The target was an EthD family reductase from Nitrososphaerota, possibly a single domain of that protein, and the binder was a nanobody, numbered here sequentially along its chain. All structures and binding changes below came from computational prediction, not from observation.

Target sequence: MIKLMYILKRREGMSREEFREYWLKNHAPIVLKMPKLRKYVVNVSSGDSEFDGVAELWFDTADDMNTALKSEEGRAVVKDAGNFVSKAYVLTVEEHSLL

Starting nanobody: EVKLVESGGGLVQPGGSLRLSCAASGSTHDFFLMGWYRQTPGKQRDLVADIFDKTHEDYGDSVKGRFTISRDNTKNTVYLQMNSLKPEDTAVYYCYGYDNYFDEYWGQGTQVTVSS

Structure prediction before any mutation:
């Protein structure tokens, strides 16, 4: 299993509330259509931070992740991100649950 | 101004090799995805290879085992090593990428011709 993390900064001129609302109500439904996506978690910053949120996406394999990203649905996710995200940092991780 | 600049195309015999390069000039942006598509006249661009998060390679079915993508992350430069070239690999090869602002970039293309 592979986990994809996006660490996000919101679009200029957008409040933190507008960022959260757009993400949960507009963007997340698009993400949920991606093929091969096993789990999706939206993390919105709870305080004043340099970063406004973290998206977490789980796939069974890196090949499944690549398939999802190149799908019509995956390309729609990237296109829609421009409506609420100004900058992102990507990390693909090996997850270790210790509790 | 961010530009993707390809190099390394040319004419080669069947069974030969070429190495393409693509560099993101004028950019301090980081790229999530860099790679290559190819196009023959009258057809849509087909994936050749790309690399996501600097490590996760993907290949088109027709090039698996013959082509290798690699990336120099310190330079935002991607390379395509093309071995065992066939006449059907003849195409214009376009570099493409997505940066960390979710902007899409395409190079102007480099011609690869595989012919006796």
């Amino acid at each position: 299993m592979i986990k994809l993390m996006y660490i996000l900064k919101r679009r200029e001129g957008m409040s933190r509330e507008e960022f959260r609302e757009y993400w949960l109500k507009n963007h997340a439904p698009i993400v949920l259509k991606m093929p091969k996506l096993r789990k999706y978690v939206v993390n919105v910053s709870s305080g004043d931070s340099e970063f406004d949120g973290v998206a977490e996406l789980w796939f069974d394999t890196a090949d499944d992740m690549n398939t999802a990203l190149k799908s019509e649905e995956g390309r729609a996710v990237v296109k829609d991100a421009g409506n609420f995200v100004s900058k992102a940092y990507v990390l693909t991780v090996e997850e270790h649950s210790l509790l | 101004e961010v530009k993707l600049v390809e190099s390394g195309g040319g004419l080669v015999q069947p069974g030969g090799s070429l190495r393409l390069s693509c560099a993101a000039s004028g950019s301090t942006h980081d790229f999530f995805l860099m790679g290559w598509y190819r196009q023959t006249p009258g057809k849509q661009r087909d994936l050749v290879a790309d690399i996501f998060d600097k490590t996760h390679e993907d290949y088109g079915d027709s090039v698996k085992g013959r082509f290798t993508i690699s990336r120099d992350n310190t330079k935002n430069t991607v390379y395509l090593q093309m071995n065992s070239l066939k006449p059907e690999d003849t195409a214009v090869y376009y570099c493409y990428g997505y940066d960390n602002y979710f902007d899409e970039y395409w190079g102007q293309g480099t011609q690869v011709t595989v012919s006796s």

The site spanned a helical stretch of the target, Ala62 to Ala81, and strands carrying Leu4, Tyr6 and Ser86 to Thr92. The binder's CDR2 lay across both, with Asp50 and Asp58 paired with target Lys70. CDR1 touched target Val90, while CDR3 reached Tyr6, Val78 and the segment around Ala88. This nanobody was the initial working design, against which mutants were compared.

Phe52→Arg in CDR2 left a much weaker predicted binder, with no reliable placement on the target. The phenylalanine had rested against target Leu4, Met65, Leu69, Val90 and Thr92. This largely hydrophobic patch probably could not compensate for burying a charge.

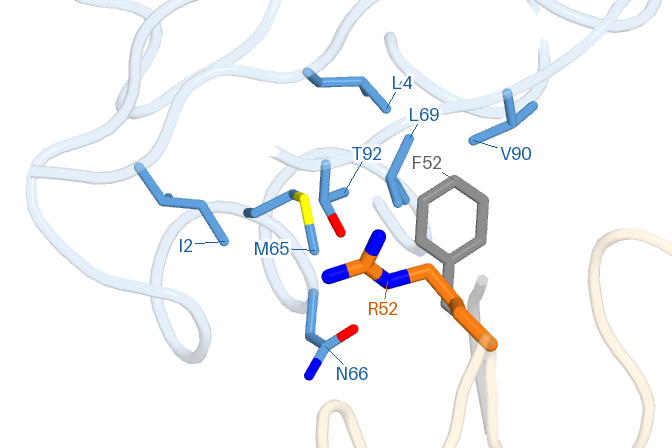
Phe52→Arg laid onto the earlier pose near target Leu4, Met65, Leu69 and Val90, with the old side chain gray, the new one orange and target residues blue. Here and below, any dashes link polar atoms that lie close in one sampled model; some don't hold up in repeat predictions, and the text doesn't count them.

Once Asp50→Asn and Asp53→His were introduced in CDR2, the modelled interaction weakened sharply and the pose became uncertain. Asp50 had formed a salt bridge with target Lys70, which neutral asparagine cannot do. Asp53 had touched target Val90 and hydrogen-bonded to Thr92. Either substitution could have been responsible.

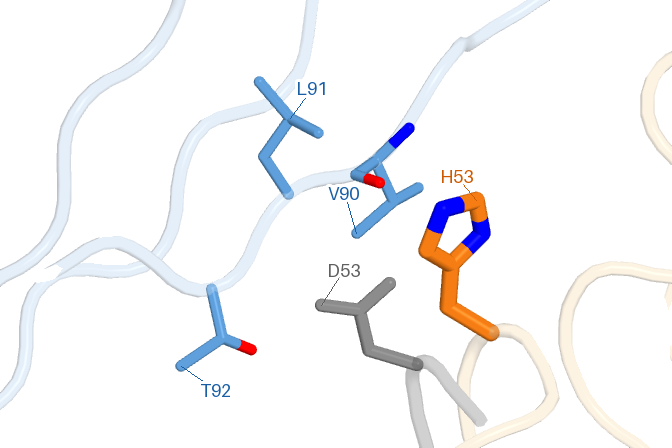
Asp53→His beside target Val90, Leu91 and Thr92.

Glu57→Lys in CDR2 with Tyr101→Trp in CDR3 left the predicted hold far looser, without a dependable pose. Glu57 had bonded to target Asn66 through its backbone, which lysine could also do, and Tyr101 had leaned on target Lys87. The contacts did not show whether the charge reversal or the larger ring mattered.

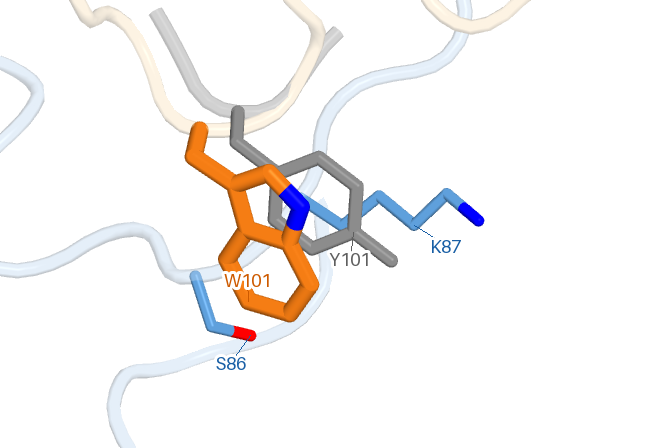
Tyr101→Trp beside target Ser86 and Lys87.

His56→Ser in CDR2 made a weaker binder in the model. Histidine had lain against target Met65 and Thr92, hydrogen-bonding to the latter. Serine bonded to target Asn66 instead, and the binder's Asp53 also lost its packing against Thr92. The new bond apparently did not make up for the missing ring.

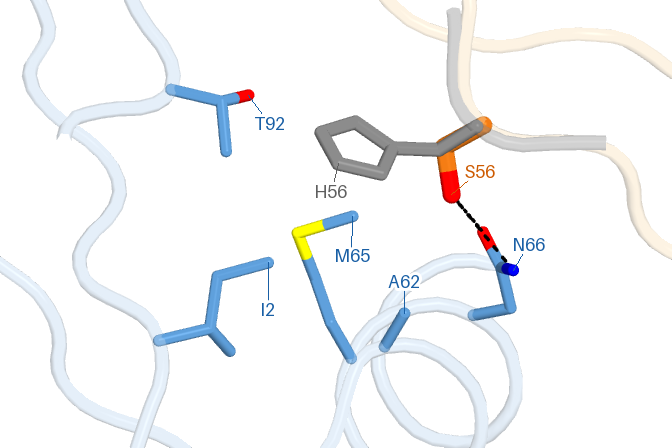
His56→Ser among target Met65, Asn66 and Thr92.

With Asp50→Glu and Asp53→Ser in place, the computed interaction weakened greatly and no trustworthy pose emerged. Glutamate kept the charge that had paired with target Lys70 but carried it farther out, while serine offered less surface toward target Val90 and Thr92. Their effects could not be separated.

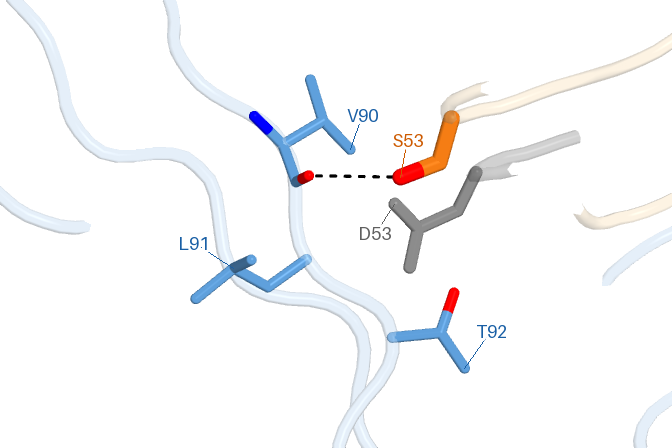
Asp53→Ser beside target Val90, Leu91 and Thr92.

Phe32→Arg in CDR1 loosened the predicted grip drastically, leaving the binding mode unresolved. Phe32 had covered target Val90, and a charged side chain was likely a poor match for that nonpolar part of the strand.

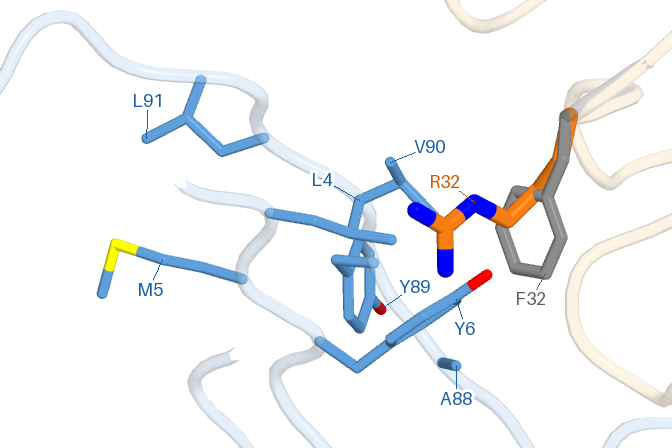
Phe32→Arg laid onto the earlier pose near target Leu4, Tyr6, Ala88 and Val90.

Asp50→Glu with Tyr101→Phe gave a far weaker predicted binder that could not be placed with confidence. The substitutions lengthened the acid facing target Lys70 and removed the hydroxyl from the ring beside target Lys87. Asp50→Glu had now appeared in two poor mutants, which suggested that the acid's length mattered, though it was never tested alone.

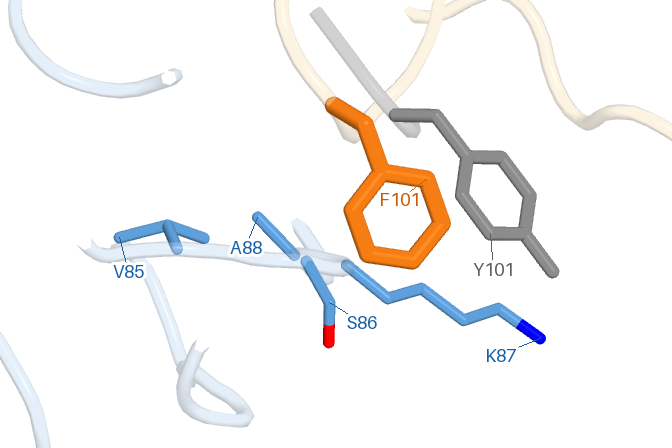
Tyr101→Phe laid onto the earlier pose near target Ser86 and Lys87.

Once His56→Thr was introduced, the modelled interaction weakened. Threonine still touched target Met65 but lost both the packing and the hydrogen bond with Thr92. Like serine, it seemed too short to span the two.

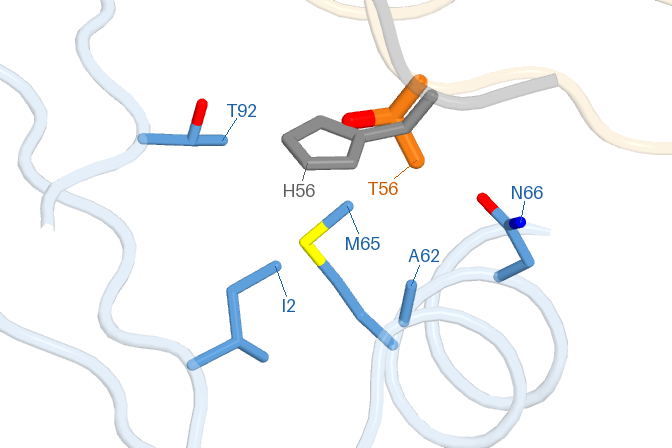
His56→Thr among target Met65, Asn66 and Thr92.

Asp53→Val with Asn100→Thr in CDR3 left the computed hold much looser and the pose in doubt. Valine could not reproduce the bonds from Asp53 to target Thr92. Asn100 had touched target Lys87 and made a backbone-to-backbone hydrogen bond with Ala88. Both new residues branch close to the main chain and might have distorted their loops.

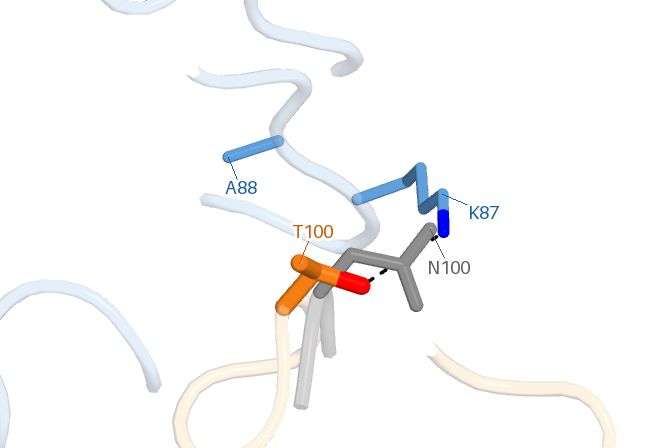
Asn100→Thr beside target Lys87 and Ala88.

Asp50→Gln with Tyr98→Met in CDR3 produced a much weaker binder by prediction, with no settled pose. Glutamine removed the charge facing target Lys70, and methionine put a flexible chain where a ring had met target Val78. The lost salt bridge was a plausible but unproven cause.

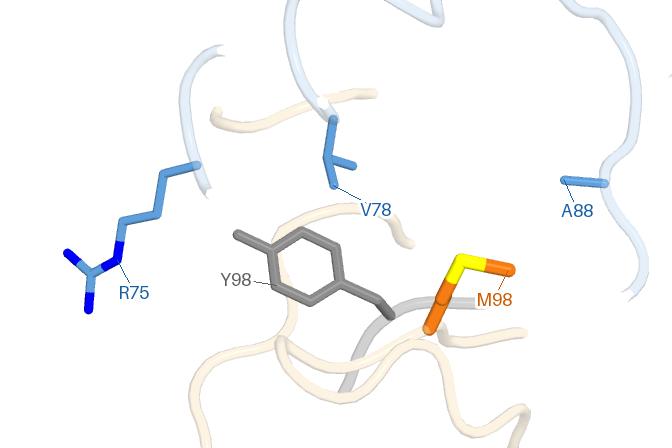
Tyr98→Met near target Arg75, Val78 and Ala88.

After Asp58→Asn in CDR2 and Phe102→Leu in CDR3, the predicted interaction fell off steeply and the complex was poorly defined. Asp58 had lain against target Asn66 and formed a salt bridge with Lys70. Phe102 had nestled among target Tyr6, Ala81, Val85 and Ala88. Losing the charge, underfilling that hydrophobic patch, or both could explain the drop.

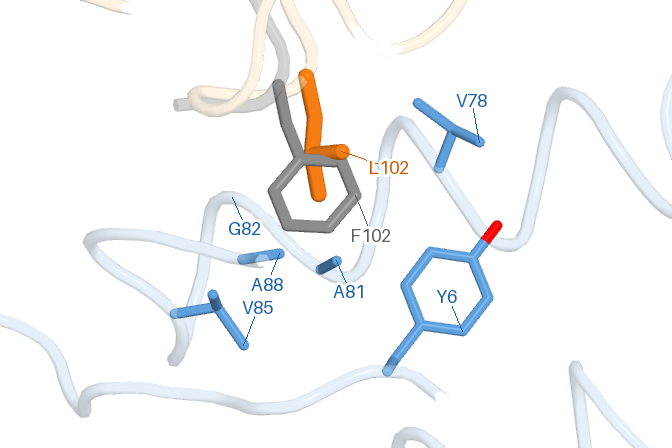
Phe102→Leu among target Tyr6, Ala81, Val85 and Ala88.

Asp53→Leu with His56→Tyr left the modelled hold tighter. Leucine gave up the hydrogen bonds to target Thr92 and settled against Val90 and Leu91. Tyrosine preserved histidine's contacts with target Met65 and Thr92, including the hydrogen bond, and also reached Ala62. Elsewhere, the binder's Asp50 drew snugly against Lys70, while Phe52 lost contact with Val90. Broader nonpolar coverage may have driven the gain, but neither substitution could be credited alone. This mutant became the working design.

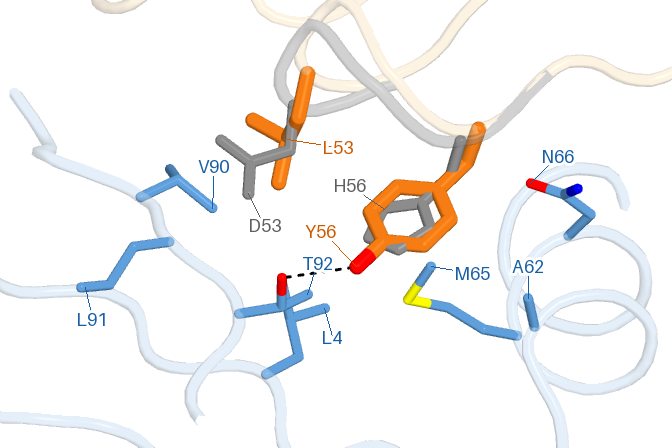
His56→Tyr and Asp53→Leu against target Ala62, Met65, Val90, Leu91 and Thr92.

Tyr56→Leu left a far weaker predicted binder than the new working design. Leucine only grazed target Ile2, Met65 and Thr92 and could not form tyrosine's hydrogen bond. The binder also lost Asp50's packing on Lys70 and Glu57's backbone bond to Asn66. Together with the serine and threonine results, this suggested that position 56 needed a ring with a polar group able to reach Thr92.

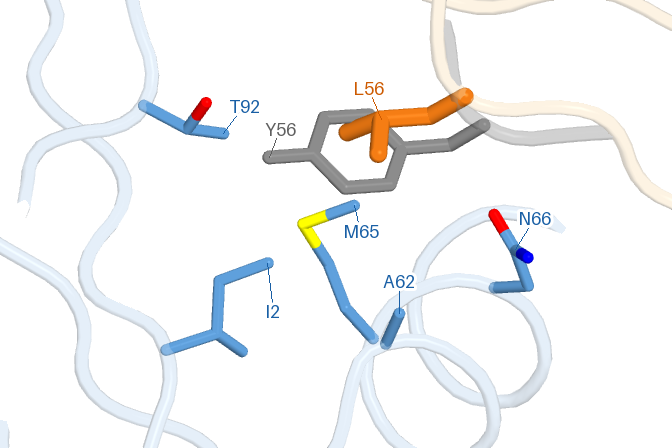
Tyr56→Leu near target Ile2, Ala62, Met65 and Thr92.

Once Phe52→Pro and Asp58→Asn were introduced, the computed interaction weakened severely, with no credible pose. Proline removed the ring lying on target Leu4, Met65 and Leu69 and may have bent the backbone, while asparagine gave up the salt bridge to Lys70. The cost of each remained unknown.

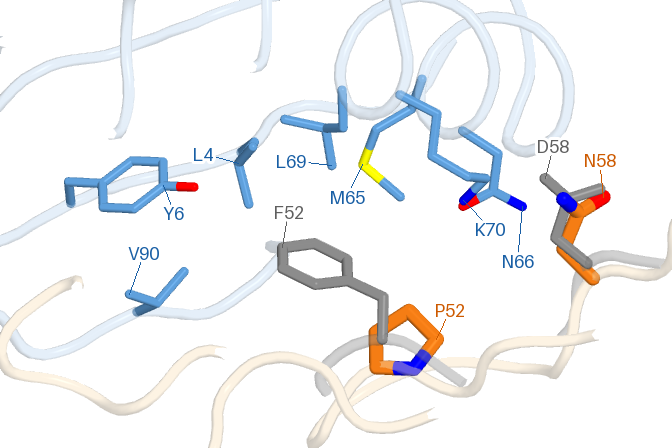
Phe52→Pro and Asp58→Asn laid onto the earlier pose near target Leu4, Met65, Asn66, Leu69 and Lys70.

Phe32→Pro with Phe52→Tyr left the predicted hold far looser and the binder's position unclear. In the working design, Phe32 covered target Ala88 and Val90, which proline was unlikely to match. Tyrosine added a hydroxyl at the nonpolar patch of target Leu4, Met65 and Leu69. Either could have disturbed the fit.

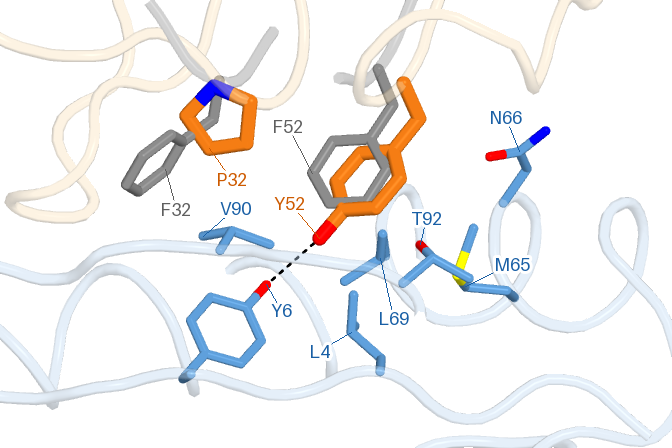
Phe52→Tyr and Phe32→Pro near target Leu4, Tyr6, Met65, Leu69 and Val90.

Tyr98→Leu made a stronger binder in the model. Leucine rested on target Val78 just as tyrosine had, and the binder's Phe102 lost a contact with that valine, so the contacts did not explain the gain. A compact aliphatic side chain may simply have fitted the helix better. This mutant became the working design.

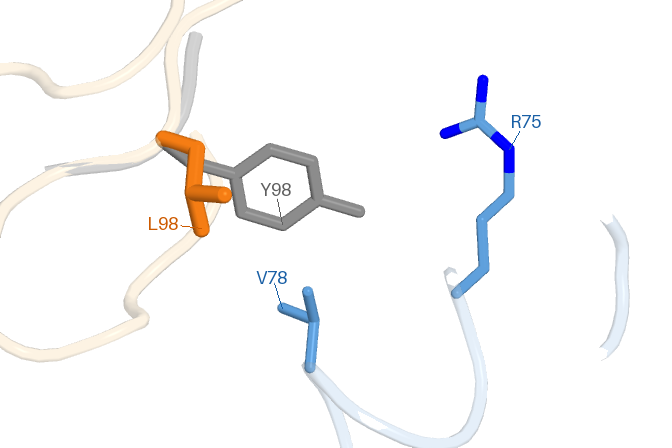
Tyr98→Leu beside target Arg75 and Val78.

Once His29→Asp was introduced in CDR1, the predicted interaction persisted essentially unaltered. Histidine had made no lasting contact with the target, and aspartate merely brushed target Lys87, probably too lightly for the opposite charges to help. The substitution was not kept.

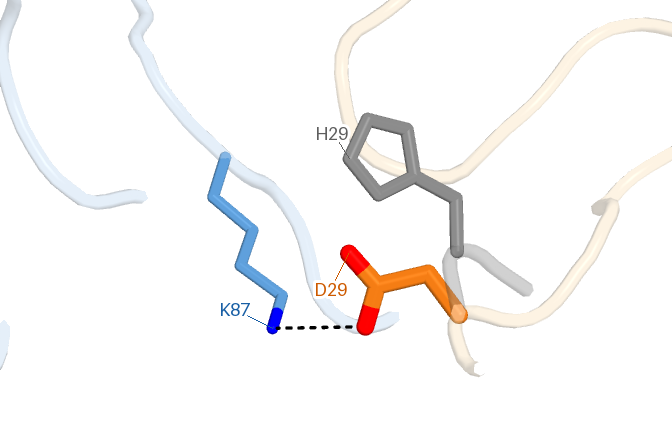
His29→Asp near target Lys87.

The best design overall carried Asp53→Leu, His56→Tyr and Tyr98→Leu. It was predicted to bind far better than the starting nanobody, with a confidently modelled interface.

Final nanobody: EVKLVESGGGLVQPGGSLRLSCAASGSTHDFFLMGWYRQTPGKQRDLVADIFLKTYEDYGDSVKGRFTISRDNTKNTVYLQMNSLKPEDTAVYYCYGLDNYFDEYWGQGTQVTVSS

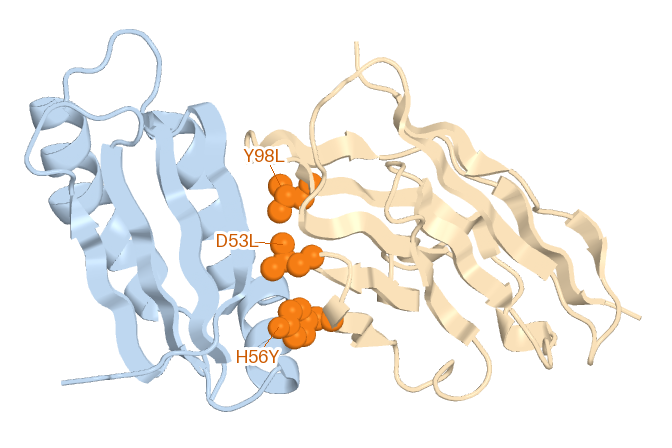
The final complex, with the target pale blue, the binder pale orange and the substituted side chains at 53, 56 and 98 as orange spheres.

The predictions favored nonpolar side chains over the target's hydrophobic surfaces: binder Phe52 on Leu4, Met65 and Leu69, Phe32 on Ala88 and Val90, Leu53 on Val90 and Leu91, and Leu98 on Val78. At binder position 56 they favored a ring that could cover Met65 and hydrogen-bond to Thr92, with tyrosine alongside Leu53 the best combination tried.

They also favored keeping the binder's Asp50 and Asp58 at target Lys70, Phe102 among Tyr6, Ala81, Val85 and Ala88, and Asn100 and Tyr101 along Lys87, although these positions were only changed in pairs. Backbone bonds from binder Glu57 to Asn66 and Asn100 to Ala88, and framework contacts from Tyr37 to Arg75 and Leu47 to Lys70, completed the modelled interface. The clearest things to avoid, according to the predictions, were arginine at 32 or 52 and small or aliphatic side chains at 56, with weaker evidence against neutralizing either acid at Lys70 or lengthening the one at 50.